The surface this binder covered was a groove between two beta strands, together with the neighbouring sheet face and a helix alongside. It belonged to a stress-response A/B barrel domain-containing protein from leotiomyceta, and our sequence may be just one domain of that protein.

The target was: MLALKDNCVHPTSQQPYIKSASGGKDNSPEGNQNGITHAFVVEFASAADRDYYVQSDPSHLAFVKTLDGLIEKAQVIDFTDRVL

The starting design, a 93-residue minibinder, was: NNHHNSQVMVILLQFAVDKAKKAGPKAARKLRKRMIKLAKKMVKLNRKFFPGLSKAQKKELDDLDKEADKGNLEELADILAALFFMFMAAAKQ

The predicted pose of the binder on its target:
Amino acid sequence: MLALKDNCVHPTSQQPYIKSASGGKDNSPEGNQNGITHAFVVEFASAADRDYYVQSDPSHLAFVKTLDGLIEKAQVIDFTDRVL
Amino acid sequence: NNHHNSQVMVILLQFAVDKAKKAGPKAARKLRKRMIKLAKKMVKLNRKFFPGLSKAQKKELDDLDKEADKGNLEELADILAALFFMFMAAAKQ
């Protein structure tokens, strides 16, 4: 039995540079997930904070390195809210 | 004036579960062992980064640790996703 039965992972950030985080297991009804099974959304107050997370956070760097051979597909998309 | 400049990162993952299953039981066992090892490591790291965890959160980590030993590939993917999320949310300067 997995601890995340409701497909929702929901702790709020305890770090000042991360405004919010959410994630869970795909439950899309239309079948357009193209094999993706899990998604995460992280909101930062600024691009500089995002750059720190991506470039310098040891947990992020270690996680990316340890995923080798575990992931068939990974997509990362970054955007500034309300900017097209 | 109030400006909204939130920067959003969306991460989409597909674990290599189906690929390993198609490759046969040796590949599936190998992937399972690797996923268990990573889950155990991530439980330890989450405890290190979250010294002030609530009693409920500590129990969740204990449960994830136990379930990793028993999990099939799909369950292990869910466990790793949960641990990855906690790890991202705990990021510190």
């Amino acid at each position: 039995m997995l601890a995340l039965k409701d497909n929702c992972v929901h702790p709020t950030s305890q770090q000042p540079y991360i405004k919010s985080a959410s994630g869970g297991k795909d439950n899309s009804p239309e079948g357009n997930q193209n094999g993706i099974t899990h998604a995460f959304v992280v909101e930062f107050a600024s691009a500089a904070d995002r750059d720190y997370y991506v470039q310098s956070d040891p947990s992020h760097l270690a996680f990316v390195k340890t995923l080798d051979g575990l992931i068939e597909k990974a997509q990362v998309i970054d955007f500034t809210d309300r900017v097209l | 004036n109030n400006h909204h400049n939130s920067q959003v990162m969306v991460i989409l993952l597909q674990f290599a579960v189906d690929k390993a299953k198609k490759a046969g039981p040796k590949a599936a066992r190998k992937l399972r062992k690797r996923m268990i090892k990573l889950a155990k490591k991530m439980v330890k790291l989450n405890r290190k980064f979250f010294p002030g965890l609530s009693k409920a959160q500590k129990k969740e980590l204990d449960d994830l640790d136990k379930e990793a030993d028993k999990g099939n590939l799909e369950e292990l993917a869910d466990i790793l996703a949960a641990l990855f999320f906690m790890f991202m949310a705990a990021a510190k300067q």

Every structure and binding outcome here was computed, not measured.

The binder laid one strand, residues 7 to 15, into the groove, pairing its backbone with target T37 to F44 on one side and E72 to F79 on the other. Its second helix lay along the target helix bearing F63, and its fourth covered the sheet around target F40. Each trial put one or two mutations into the current lead, initially the starting design.

Computationally, the binder carrying L13->F bound comparably to the current lead. This strand residue kept its backbone bonds and its packing against target F40 and A74, while trading I71 for H38. The site apparently had room for a ring, but the mutation was not kept.

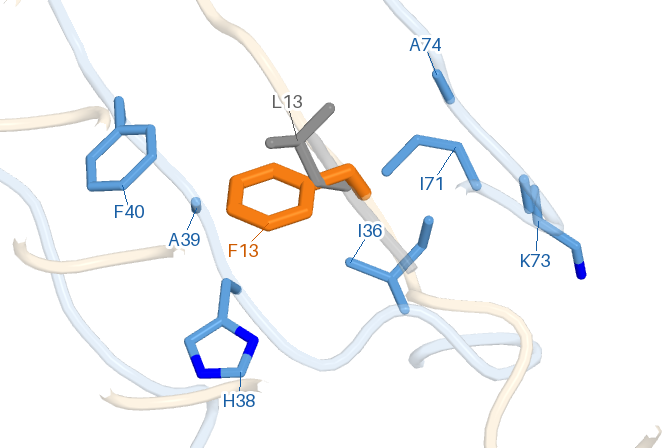
L13->F is shown among target H38, F40, I71 and A74, with the old side chain gray, the new one orange and target residues blue. Throughout, dashed lines are the polar contacts of just the one model drawn; some don't hold up in repeat predictions, and the text doesn't count them.

Trial 2 made two changes, A16->L and F49->Y, and the predicted outcome for binding was no change. In the loop after the strand, leucine reached target L70 and I71 as well as E72. On the second helix, tyrosine leaned on target P58 instead of S59. The extra contact brought no net benefit, and the lead stayed.

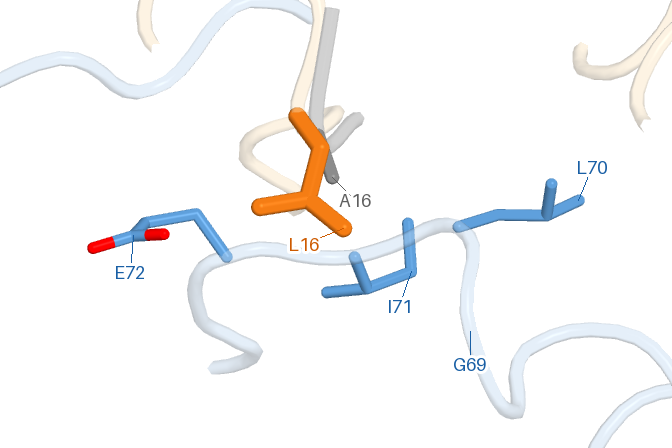
A16->L is shown beside target G69, L70, I71 and E72.

For L12->S with F15->W, the computed call was far worse. L12 had rested against target I36, A39 and Q75; serine gave up that packing and paired with the backbone of K73 instead of Q75. At the strand's end, tryptophan met target E72 where phenylalanine had met H38 and I71. The pose shifted, suggesting that the strand no longer fitted in its old alignment, though neither mutation could be blamed alone.

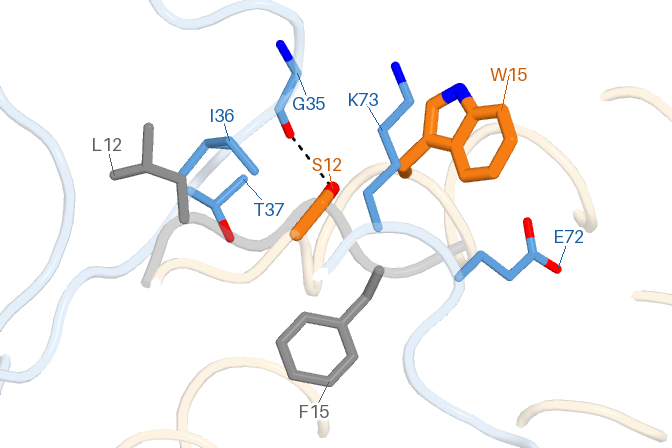
L12->S and F15->W are shown near target G35, I36, E72 and K73, with the old binder laid onto the new pose.

The call for E67->N with F84->V was that predicted binding went down. Position 67, on the third helix, had no lasting target contact either way. Position 84, on the fourth, still touched target F40 and F63, but a small valine probably filled the space between those rings less well. Both mutations were dropped.

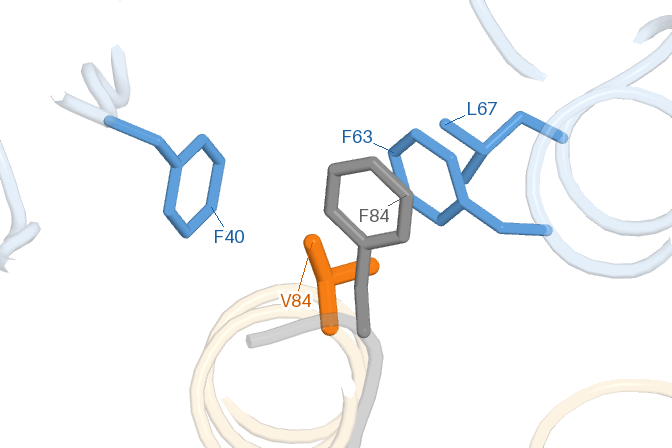
F84->V is shown with target F40, F63 and L67.

In this binder, L12->E with Q14->K sharply reduced predicted binding. Glutamate formed a salt bridge with target K73, and its backbone pairing moved there from Q75. Position 14 lost its backbone bonds to target E72 and K73 and only grazed T37. A new charge pair seemed poor compensation for a strand out of register.

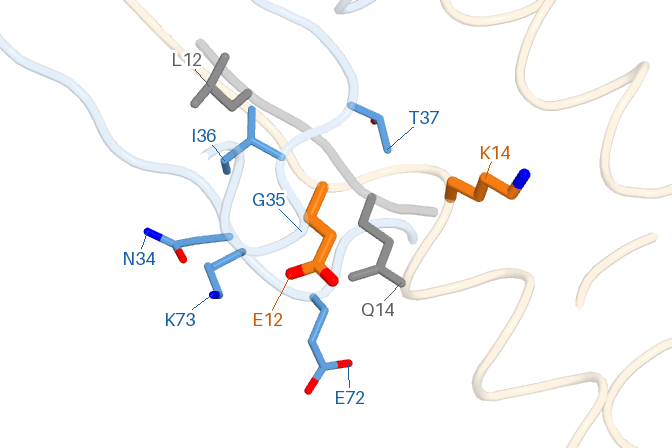
L12->E and Q14->K are shown near target I36, T37, E72 and K73, with the old binder laid onto the new pose.

The variant with V10->M and L13->N was built from the same lead, and it was predicted to be much the weaker binder. Position 10 kept its backbone bond to target I77. Asparagine also kept its backbone bonds, but lost leucine's contacts with target F40 and A74. Since phenylalanine had been tolerated, the likely cost was a polar amide in a hydrophobic site, although the pair left that unproven.

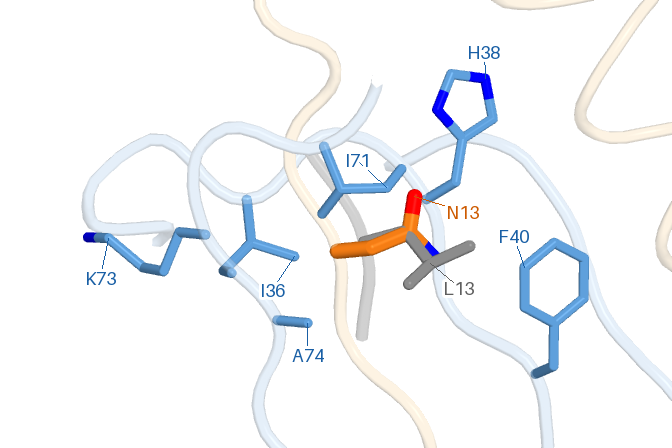
L13->N is shown among target H38, F40, I71 and A74.

Computationally, the binder carrying A89->Q bound more favorably than the current lead. Near the end of the fourth helix, alanine had just brushed target I18, and glutamine found no consistent partner. Elsewhere, binder M9, M35 and L45 gained contacts with target V54, L70 and A62 respectively, while binder L13 lost target I71 and binder M88 lost target Y53. The local contacts did not explain the gain. This variant became the current lead.

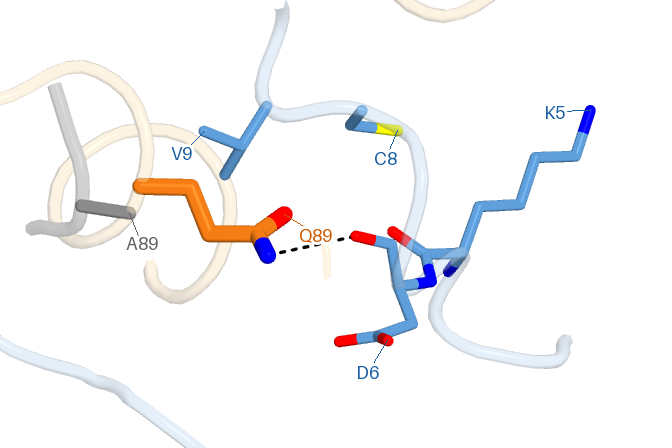
A89->Q is shown with target K5, D6, C8 and V9.

Trial 8 introduced F49->H and F84->L, and the predicted outcome was a decline. F49 had covered target P58, S59 and A62, whereas histidine scarcely reached S59. Leucine at 84 still met target F40 and F63, but without an aromatic face to offer them. Either loss could have mattered, and neither mutation was kept.

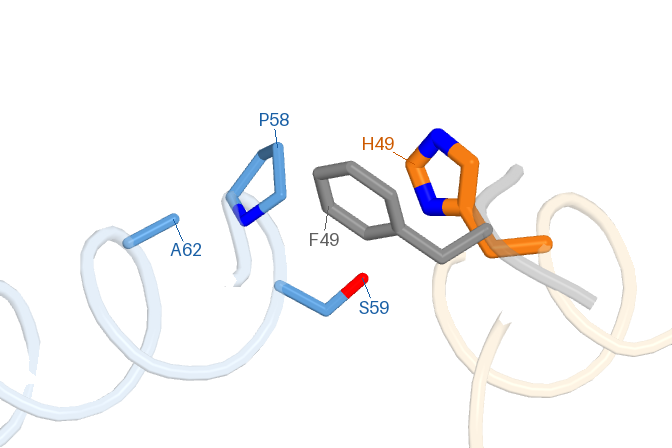
F49->H is shown beside target P58, S59 and A62.

For L38->A with K92->A, the computed call was better. On the second helix, alanine kept target T66 and let go of L70, while binder L31 picked up L70 and binder M42 reached target L67. In the tail, K92 had only skimmed target P16, but alanine settled against I18 and S20. Smaller side chains may have allowed a closer fit, though the credit could not be divided. Both joined A89->Q in the current lead.

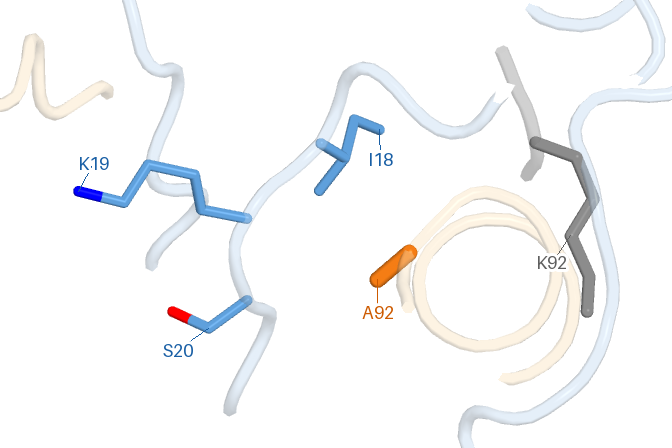
K92->A is shown near target I18, K19 and S20, with the old binder laid onto the new pose.

The call for Q89->L was that predicted binding stayed flat. Leucine rested against target A21, which glutamine only brushed in this lead. The earlier gain at this position therefore seemed not to depend on the amide. Glutamine stayed.

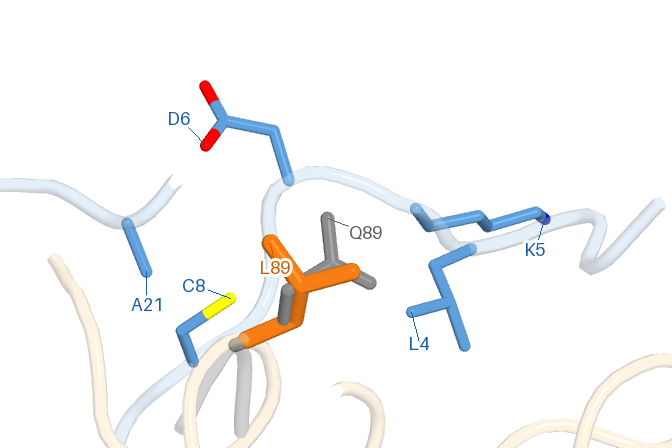
Q89->L is shown with target L4, K5, D6, C8 and A21.

In this binder, A82->G did not alter predicted binding. Neither residue made sustained contact with the target from this spot on the fourth helix. Glycine tends to destabilize helices, but no cost showed at the interface, and alanine remained.

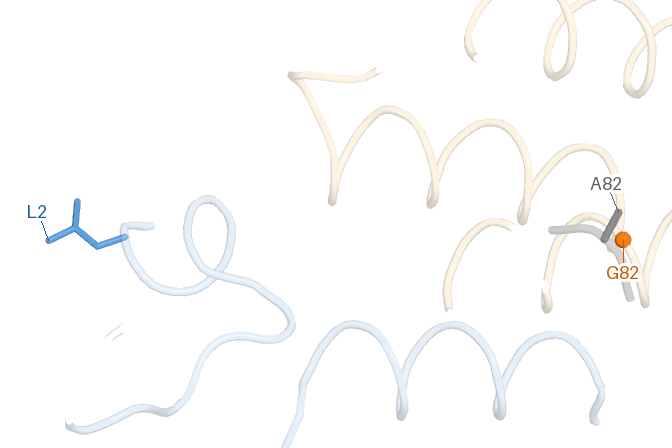
A82->G is shown with target L2.

The F49->H variant was built from the current lead, and it was predicted to be neither stronger nor weaker. Histidine gave up target P58 and A62 but kept S59 and hydrogen-bonded to it, perhaps an even exchange. That pointed toward F84->L as the cost in trial 8, although the lead had changed in between. F49 was retained.

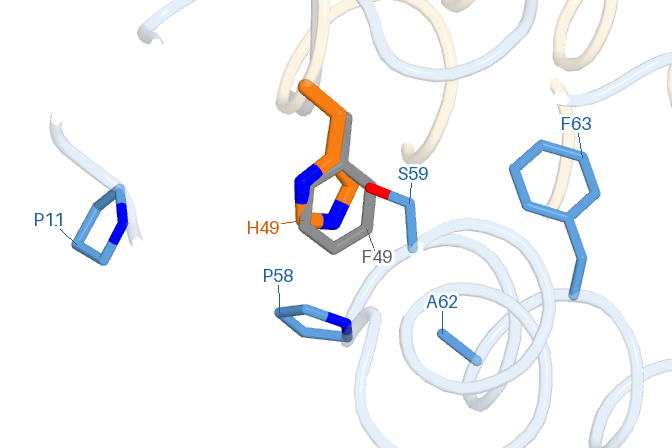
F49->H is shown near target P58, S59, A62 and F63.

Computationally, the binder carrying V8->K and L12->Q bound about as well as the current lead. Early in the strand, lysine kept target F79 and added contact with E43. Glutamine lost side-chain packing with target A39 and Q75, yet held I36 and the backbone pairing with Q75. Unlike the variants with serine or glutamate there, this one stayed in register, which may be why it was tolerated. The lead was unchanged.

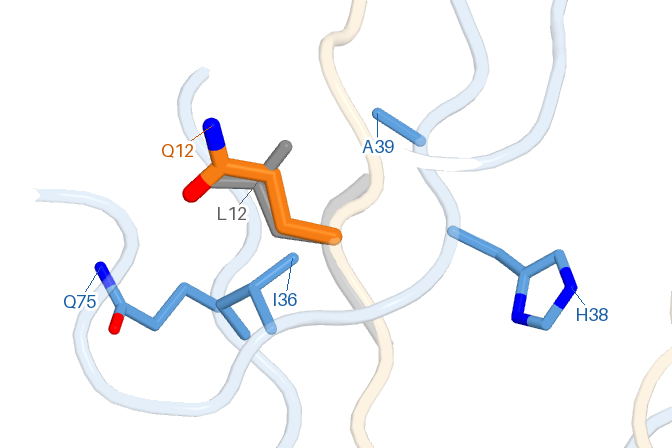
L12->Q is shown among target I36, H38, A39 and Q75.

Trial 14 made the mutation Q93->E, and the predicted outcome was no change. The binder's terminal residue hardly met target P16 in either form, so the new charge presumably had little to act on. It was not kept.

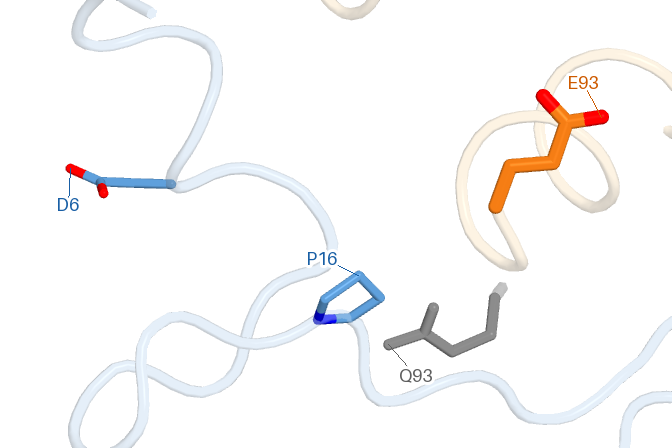
Q93->E is shown with target D6 and P16.

For E60->D, the computed call was no difference. This shortened an acidic side chain on the third helix, where neither version had a regular target partner. Glutamate stayed.

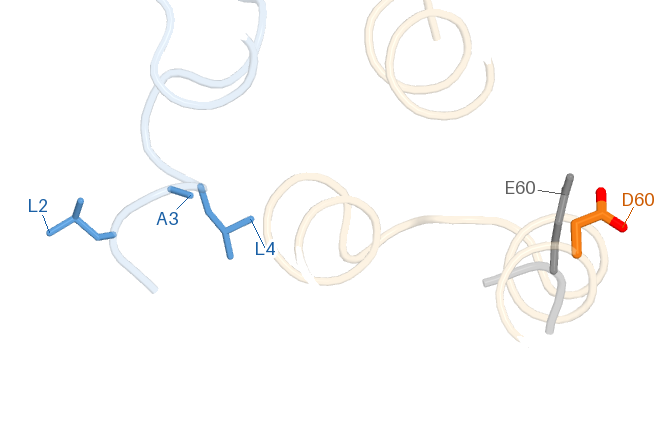
E60->D is shown with target L2, A3 and L4.

The call for Q14->K was that predicted binding held level. Lysine preserved the backbone bonds to target E72 and K73 and added a salt bridge to E72, while losing packing against I36 and K73. It was not adopted, but it suggested that the large drop in trial 5, on an earlier lead, came from L12->E or from the combination.

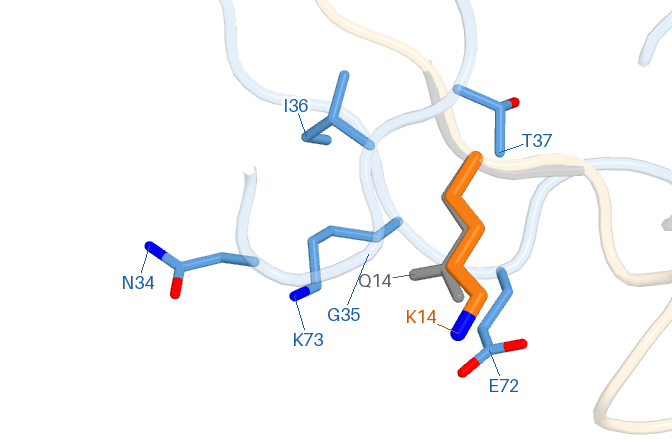
Q14->K is shown among target G35, I36, E72 and K73.

In this binder, A16->V with A82->Y left predicted binding about the same. Valine, like leucine before it, added contacts with target L70 and I71, while binder K19 lost target E72 and binder L31 lost target L70. Tyrosine at 82 found no stable partner. Gains and losses may have cancelled, and neither mutation was carried forward.

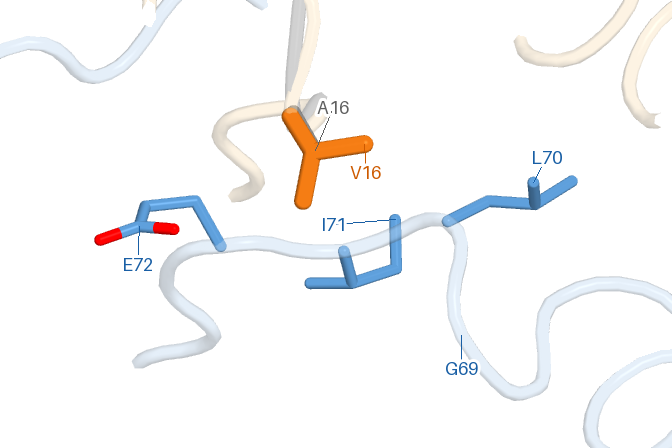
A16->V is shown beside target G69, L70, I71 and E72.

The F87->W variant, built from the current lead, was modelled as neither the stronger nor the weaker binder. On the fourth helix, tryptophan kept contact with target Y53, S59, H60 and F63 and added a hydrogen bond to S59. Phenylalanine apparently covered this patch well enough, and it stayed.

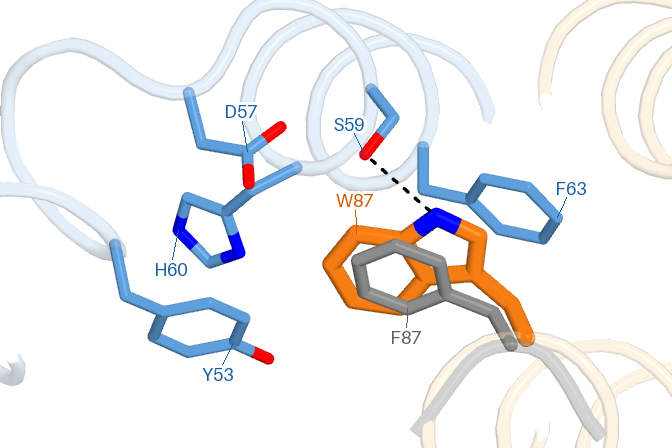
F87->W is shown among target Y53, S59, H60 and F63.

So the best design overall carried L38->A, A89->Q and K92->A, and its predicted binding was far better than that of the start, with a confidently modelled interface.

Its sequence was: NNHHNSQVMVILLQFAVDKAKKAGPKAARKLRKRMIKAAKKMVKLNRKFFPGLSKAQKKELDDLDKEADKGNLEELADILAALFFMFMQAAAQ

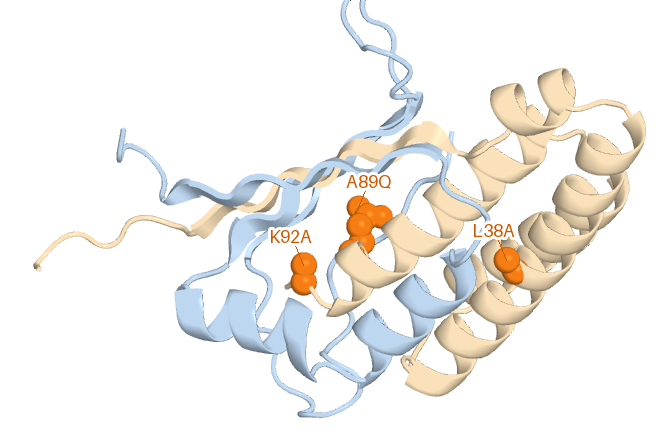
The whole final complex is shown with the target pale blue, the binder pale orange and the side chains that differ from the start as orange spheres.

What, then, did this target want from a binder? Above all, the predictions favored a strand paired in register along both edges, with binder position 12 opposite target Q75 and position 14 opposite target E72 and K73. Leucine or glutamine served at 12, and glutamine or lysine at 14. Position 13 appeared to need a hydrophobic side chain, leucine or phenylalanine, against target F40 and A74.

Around that strand, the predictions favored phenylalanine at binder 84 against target F40 and F63, and accepted each of the rings tried at 49 and 87. They preferred alanines at 38 and 92, tested only as a pair, and glutamine or leucine over alanine at 89. Extra bulk at 16 and changes at 60, 82 and 93 offered nothing evident.

The things to avoid, each inferred from paired mutations, were a polar residue at 13, a smaller aliphatic residue at 84, and changes that displaced the strand, as seen with serine at 12 plus tryptophan at 15, or glutamate at 12 plus lysine at 14. For predicted binding, keeping the strand aligned and the hydrophobic surface covered seemed to count for more than adding a hydrogen bond or a salt bridge.